The target was the NAC domain-containing protein of Tripterygium wilfordii.

Target sequence: MASMNLPPGYRFNPTAEELLMSYLLPRRNNEAVPGGSRIVRDVVLYGKYDPWTLFGVTDGSRECCFFVFTDLKKLSAKNGRPKPNGRKIRSAGSGVWSSRTVNDVKDGEGNVIGVDRYYVFSTGENKNKKQRRNGHGHWTMHEYCLVDSNGRCIDDLVVCVVACNTQIVIKHSDIGNSKKRIRTDPSSSASSVLEPQPEEVSEEEVDSGMRHRTRKKRGF

Starting binder: MSDEDDEILRTRRFRFRSSSGDIYTVELTLRRNEDGREYYTGALYAPDGSELPFRETRPSPSSLREAKQRARSGIRNYDRIAASQERLLN

Structure prediction before any mutation:
């Protein structure tokens, strides 16, 4: 499963199907998305900024996850030949998003509804010599497009999940003192007190659970 | 998921206020599996009423207190992501 490195507890973690059907599809129709526009924003992913600059990540040892829409019309073929979007170069800042896998995305009934393209960010001439050790972490990205009944992507708008994987960075010992143990060390949990806990303001019972026979055998 | 087939015993709705003042709604559902073990599942709703796609990373909690703490953690996680994305360069 193409899951990011997840912290304990509930977290915002849409599935590929949810990203396509609940986020990308409404966005292409200029309709509201769950939670409003703040959680998945439009960005020029393949532009002049490295991902750490674009997303404002200054600590390369930190795990991070971002959800964005981006438009593939801005991609250009490196050699000037026309190419389908899947083959165009995805340059950003000082590096390139290099393709690793391509998989179909299916809904709960097995229908192909989109394509998942998985990338790893690599910087220029250092890519062959510890390319994942540039001090900014290991960056990966899933790019999702909707497809039509023939399996072809239906337009240039896509939704992406961009992550900074910290496993290599954590072991790189680029981390200072307590950073080697991550300030989010569960034993200390001190970082959780940096933000106030959401305060409960009300409670109500919604529905009784169904008894074994009690869909109320209902008066229709 | 097999837990969606389990018996539903009770659903309660809670409202939480985040540090930004927004109100989130959480529905916590007490379920029982075929072995008789009870546990909670949850659904988180944004202030606009839409269900947010959040997931647990650990076994489902067996107490309401823990279920609420997980919901609070989800609300903070959601707010943190939204705040981070407001700082995007473009």
């Amino acid at each position: 499963m193409a899951s990011m490195n997840l912290p304990p507890g509930y977290r915002f973690n849409p599935t590929a199907e949810e990203l396509l059907m609940s986020y990308l599809l409404p966005r292409r129709n200029n309709e509201a998305v769950p939670g409003g526009s703040r959680i998945v924003r439009d960005v020029v992913l393949y532009g002049k900024y490295d991902p750490w600059t674009l997303f404002g990540v200054t600590d390369g040892s930190r795990e991070c996850c971002f959800f964005v829409f981006t438009d593939l019309k801005k991609l250009s073929a490196k050699n000037g030949r026309p190419k389908p979007n899947g083959r165009k170069i995805r340059s950003a800042g000082s590096g390139v998003w290099s393709s690793r896998t391509v998989n179909d995305v299916k809904d709960g009934e097995g229908n192909v509804i989109g394509v998942d393209r998985y990338y790893v960010f690599s910087t220029g001439e250092n890519k062959n010599k510890k390319q994942r050790r540039n001090g900014h972490g290991h960056w990966t990205m899933h790019e999702y497009c909707l497809v039509d009944s023939n399996g072809r992507c239906i337009d240039d708008l896509v939704v992406c999940v961009v992550a900074c994987n910290t496993q290599i960075v954590i072991k790189h010992s680029d981390i200072g003192n307590s950073k080697k143990r991550i300030r989010t060390d569960p034993s200390s949990s001190a970082s959780s007190v940096l933000e106030p806990q959401p305060e409960e303001v009300s409670e109500e019972e919604v529905d009784s659970g169904m008894r074994h026979r009690t869909r109320k055998k209902r008066g229709f | 998921m097999s837990d969606e087939d389990d018996e539903i015993l009770r659903t309660r709705r809670f409202r939480f206020r985040s540090s930004s003042g927004d109100i989130y709604t959480v529905e916590l559902t007490l379920r029982r599996n075929e072995d008789g073990r009870e546990y909670y599942t949850g659904a988180l709703y944004a202030p606009d009423g839409s269900e947010l796609p959040f997931r647990e990373t650990r076994p489902s909690p067996s107490s309401l207190r823990e279920a609420k703490q997980r919901a609070r953690s989800g609300i903070r996680n959601y707010d943190r992501i939204a705040a981070s994305q407001e700082r995007l360069l473009n």

All structures and binding outcomes described here were computed predictions, not measurements.

## Round 1: R17->Y

R17->Y is best thought of as neutral for predicted binding. In the binder's first strand, R17 had made a backbone hydrogen bond with target E199 and rested against V201. The pose shifted, and the tyrosine instead bonded to S202 through the backbone and also to E204. The strand apparently traded one pairing for a comparable one, and the starting design remained the baseline.

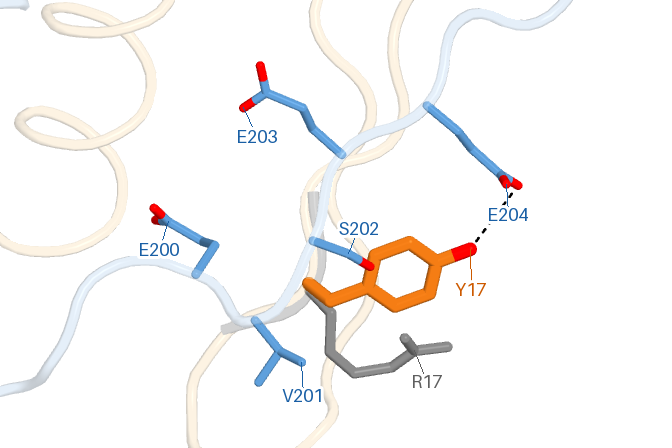
R17->Y near target V201, S202 and E204, with the old binder laid onto the new pose (old side chain gray, new one orange, target blue). Throughout, dashed lines are the polar contacts of just the one model drawn; the description keeps to bonds found in a majority of the models.

## Round 2: E7->Q/S19->Q

With E7->Q/S19->Q, the complex was predicted to form about as readily as before. Binder position 7, in the first strand, had no lasting target contact as either residue. At loop position 19, glutamine lay against target P196 just as serine had, so the longer side chain found no new partner. Neither replacement was kept.

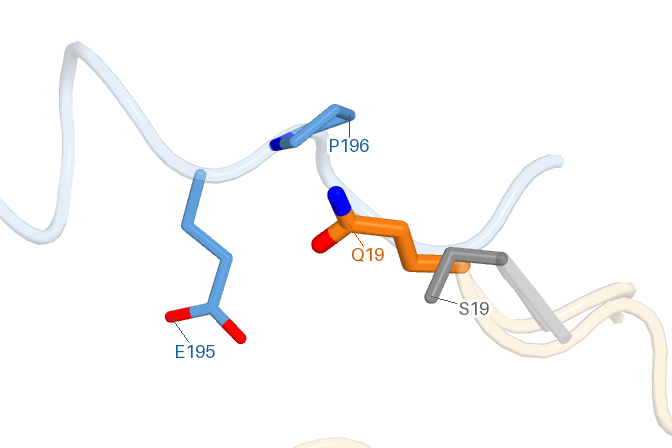
S19->Q beside target E195 and P196.

## Round 3: R55->D/L88->F

Carrying R55->D/L88->F, the binder was severely impaired in predicted binding, and both replacements were dropped. No reliable pose emerged. In the baseline, R55 in the binder's fourth strand paired with the backbone of target R11, touched N13 and formed a salt bridge with E18. Binder L88, in the terminal loop, sat against target R41, V43 and F55. Aspartate might have repelled E18, and phenylalanine might have been too bulky, but the two effects could not be separated.

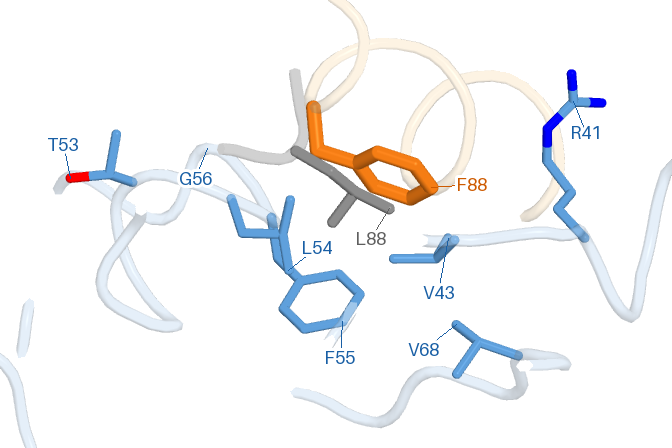
L88->F among target R41, V43, L54 and F55.

## Round 4: N77->E/I81->W

N77->E/I81->W was flagged as probably looser than the baseline in the prediction. In the binder's helix, N77 had contacted target R11 and hydrogen-bonded to the F12 backbone, whereas glutamate only grazed L6 and P7. Tryptophan kept I81's contacts with target F12 and I39 and added F67. However, binder Q85 and L89 lost hydrogen bonds to target I39 and L54, suggesting that the larger pair disturbed the end of the helix. The pair was discarded.

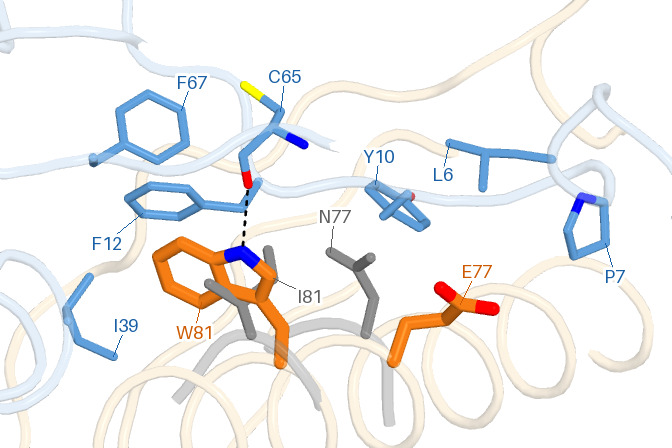
N77->E/I81->W near target L6, P7, F12, I39 and F67.

## Round 5: N90->D

Relative to the baseline, N90->D left predicted affinity about level. The binder's last residue had only brushed target V43, V44, Y49 and L54, and aspartate made no persistent contact. There seemed to be little to lose here, and the baseline stood.

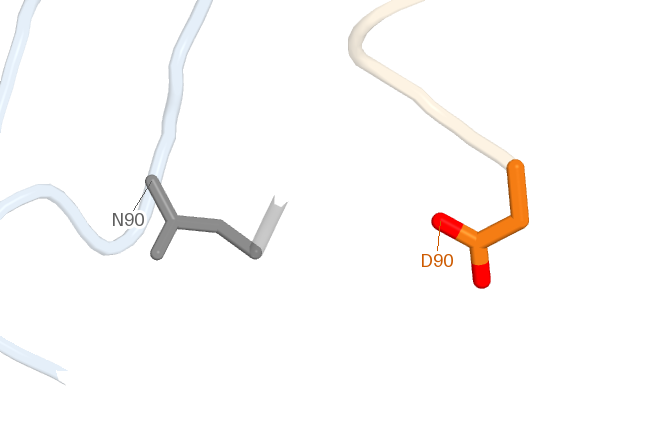
N90->D, with the old binder laid onto the new pose and no target residue close enough to draw.

## Round 6: F16->Y/F54->Y

F16->Y/F54->Y amounted to a neutral change in modelled binding and was not adopted. Both binder strand positions kept their partners: target P198, E199 and E200 for position 16, and Y10, R11 and F12 for position 54. The rings probably did the work, since the added hydroxyls made no new hydrogen bonds to the target.

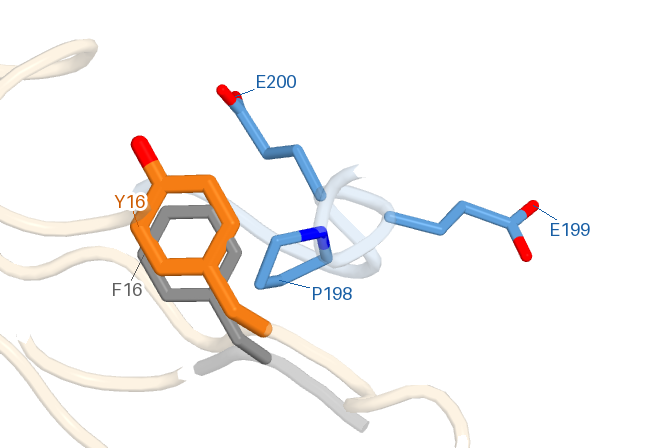
F16->Y against target P198, E199 and E200.

## Round 7: E7->H

After E7->H, the complex was expected to form about as readily as the baseline's. Histidine, like glutamate and glutamine before it, made no sustained target contact from this spot in the binder's first strand. E7 was retained.

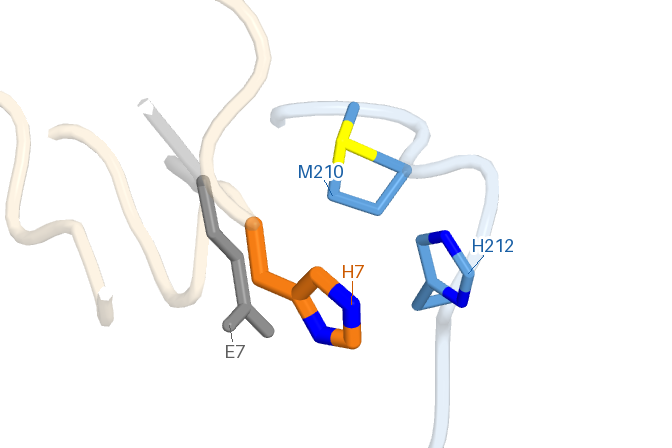
E7->H with target M210 and H212.

## Round 8: I8->V/T11->I

Bearing I8->V/T11->I, the binder was essentially unchanged in predicted binding. Position 8 in its first strand stayed out of the interface. Isoleucine at 11 preserved threonine's backbone hydrogen bond and packing with target V206, as might be expected when one beta-branched residue replaces another in a strand. The baseline did not change.

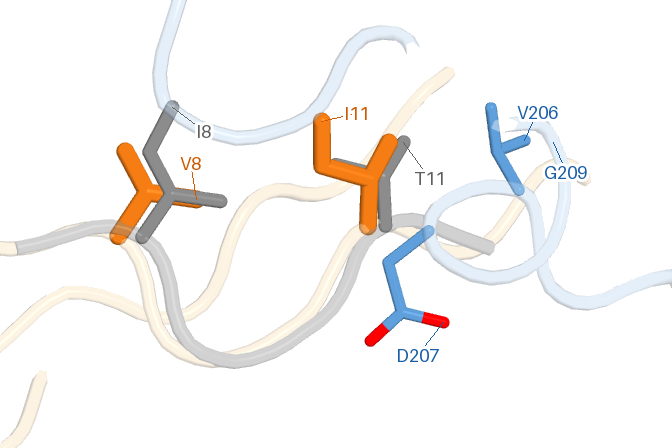
I8->V/T11->I near target V206, D207 and G209.

## Round 9: E86->I

E86->I was flagged as probably far looser than the baseline in the model and was rejected. At the end of the binder's helix, E86 had formed a salt bridge with target R38 while its backbone hydrogen-bonded to R41. The isoleucine variant gave no trustworthy pose. Removing an acid from between two arginines was a plausible cause.

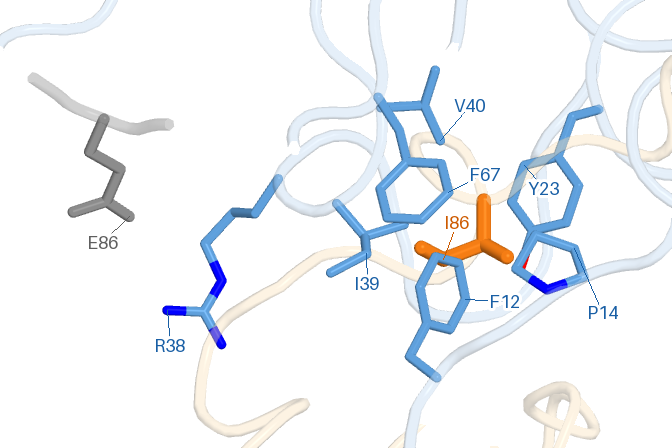
E86->I, laid onto the earlier design's pose, near target R38, I39 and V40.

## Round 10: N77->D

Against the baseline, N77->D raised predicted affinity. The aspartate lost asparagine's hydrogen bond to the target F12 backbone and only skimmed R11. Elsewhere, binder T57 gained a backbone pairing with target G9, R76 bonded to the E195 backbone and Q85 met F66, though a few other contacts lapsed.

The direct contacts did not explain the gain. A short acid may have suited the nearby positive charge of target R11; the longer glutamate in round 4 had pointed elsewhere and was tested only alongside I81->W. D77 entered the baseline.

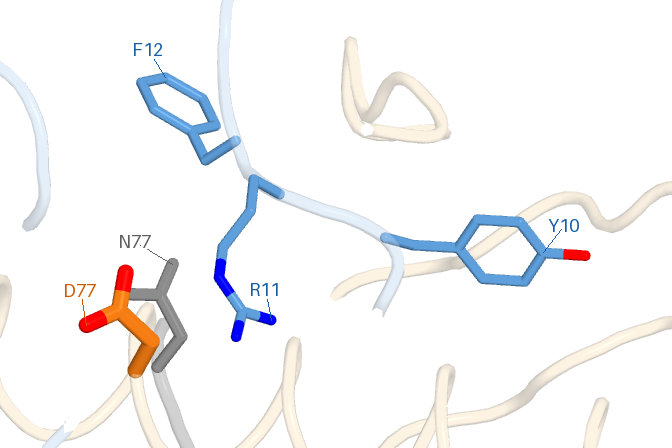
N77->D beside target Y10, R11 and F12.

## Round 11: L88->A

L88->A counted as an upgrade to predicted binding. In the binder's terminal loop, leucine had touched target V43 and F55, while alanine kept only F55. Less bulk may have let the loop settle more comfortably. That reading was consistent with round 3, although phenylalanine there had been coupled to a charge reversal. A88 was carried forward with D77.

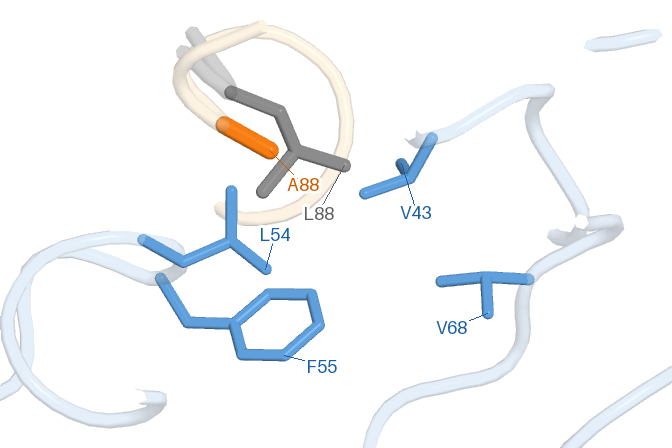
L88->A near target V43, L54, F55 and V68.

## Round 12: L9->N/S50->L

With L9->N/S50->L, the complex was predicted to form much less readily. Binder position 9 had no regular target contact before or after. In a binder loop, S50 had touched target P34 and hydrogen-bonded to the G35 backbone; leucine spread across A32, V33 and P34 but lost that bond. Either this loss or an asparagine unsettling the binder's first strand could have been responsible. Both replacements were set aside.

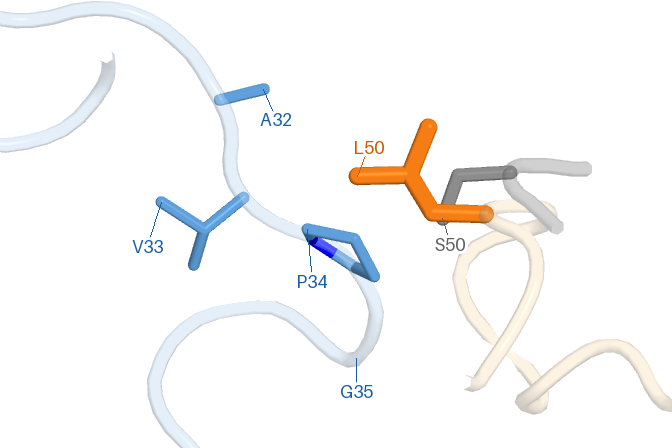
S50->L along target A32, V33, P34 and G35.

## Round 13: E86->W

Carrying E86->W, the binder was greatly impaired in modelled binding. Tryptophan lay against target R41, F55, F66 and V68, but the salt bridge to R38 disappeared and the pose shifted. Binder Y24 also lost its hydrogen bond to target R38, and P53 its backbone bond with N13. Together with round 9, this suggested that hydrophobic contact could not substitute for the acid. E86 stayed.

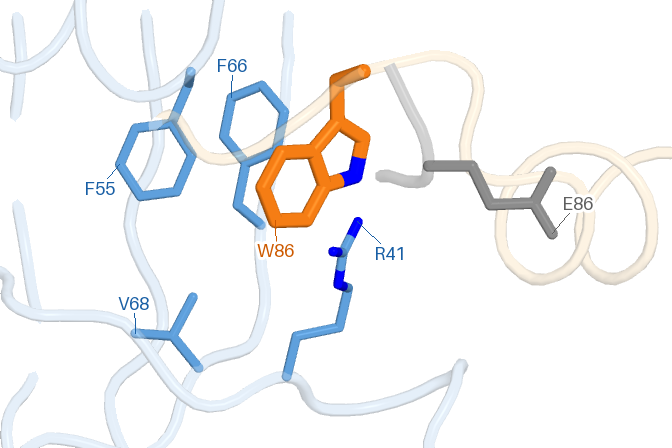
E86->W among target R41, F55, F66 and V68, with the old binder laid onto the new pose.

## Round 14: R15->V

R15->V was flagged as probably weaker in predicted binding and was not kept. Valine preserved the first strand's backbone hydrogen bonds with target V201 and S202 and added packing against V201, so the local contacts offered no clear explanation. Arginine's charge may have suited this glutamate-rich stretch, though its salt bridge to target E204 in the starting design was already absent from the baseline.

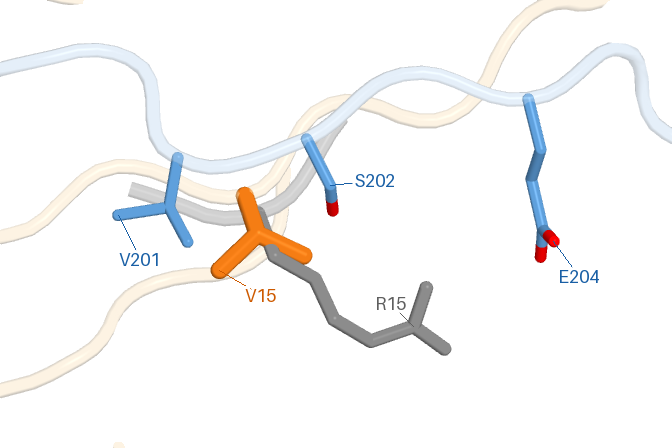
R15->V beside target V201, S202 and E204.

## Round 15: R70->Y/A82->V

Compared with the baseline, R70->Y/A82->V raised predicted affinity. In the binder's helix, R70 had made only glancing contact with target G9, Y10 and R11. Tyrosine settled against G9 and Y10 and formed a backbone hydrogen bond with Y10. Further along, valine extended alanine's contact with target R38 to include I39. Binder L28 also reached target Y10, while G42 lost its bond there. Both replacements plausibly improved packing, but neither was tested alone. The pair was kept.

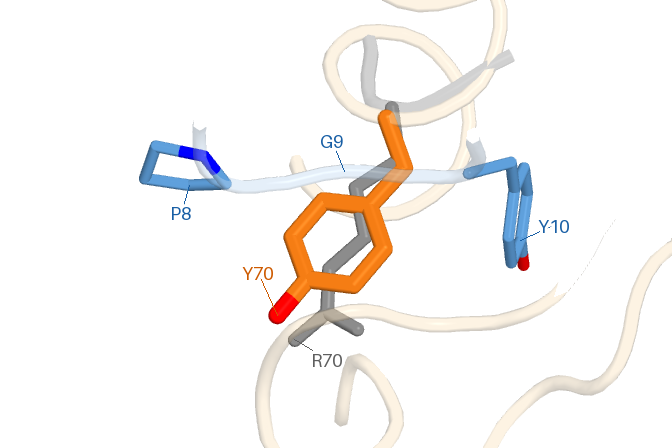
R70->Y against target P8, G9 and Y10.

## The resulting design

The best design combined R70->Y, N77->D, A82->V and L88->A. It was predicted to bind far better than the start, with a confidently modelled interface.

Final binder: MSDEDDEILRTRRFRFRSSSGDIYTVELTLRRNEDGREYYTGALYAPDGSELPFRETRPSPSSLREAKQYARSGIRDYDRIVASQERALN

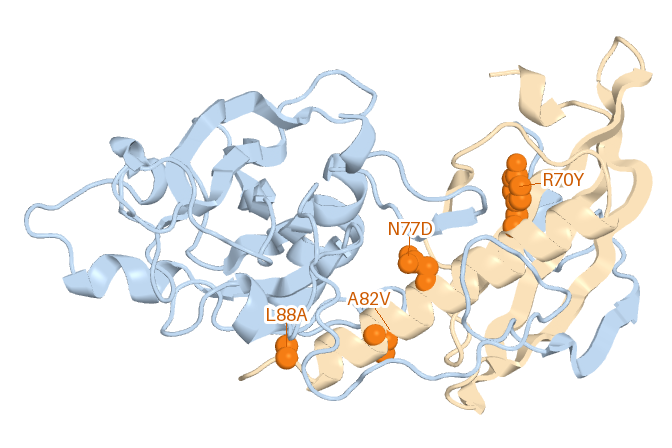
The whole final complex, with the target pale blue, the binder pale orange and side chains that differ from the start as orange spheres.

## What the target wants

The predictions favored a binder whose first strand, at positions 11 to 17, paired with target E199 to V206. Arginines at binder 12 and 13 met the glutamates there, arginine was preferred over valine at 15, and aromatic rings at 14 and 16 supplied packing. Conservative replacements at 11 and 16 were tolerated, as was tyrosine at 17.

Around target G9 to N13, the favored design used backbone pairing from binder P53, R55 and T57, an aromatic residue at 54 and the salt bridge from R55 to target E18. A short acid at 77 was preferred near target R11. Tyrosine at 70 and valine at 82 were favored as a pair, with binder Y78, I81 and V82 gathered around target I39.

The clearest preference was for glutamate at binder 86, facing target R38. Beyond it, alanine was favored over leucine at 88, while L89 held against target Y49, T53 and L54.

The predictions argued against hydrophobic residues at 86 and against the combinations R55->D/L88->F, N77->E/I81->W and L9->N/S50->L. The replacements tried at 7, 8, 19 and 90 made little difference. Extra contact alone was a poor guide, since W86 touched more of the target and fared much worse, while A88 touched less and fared better.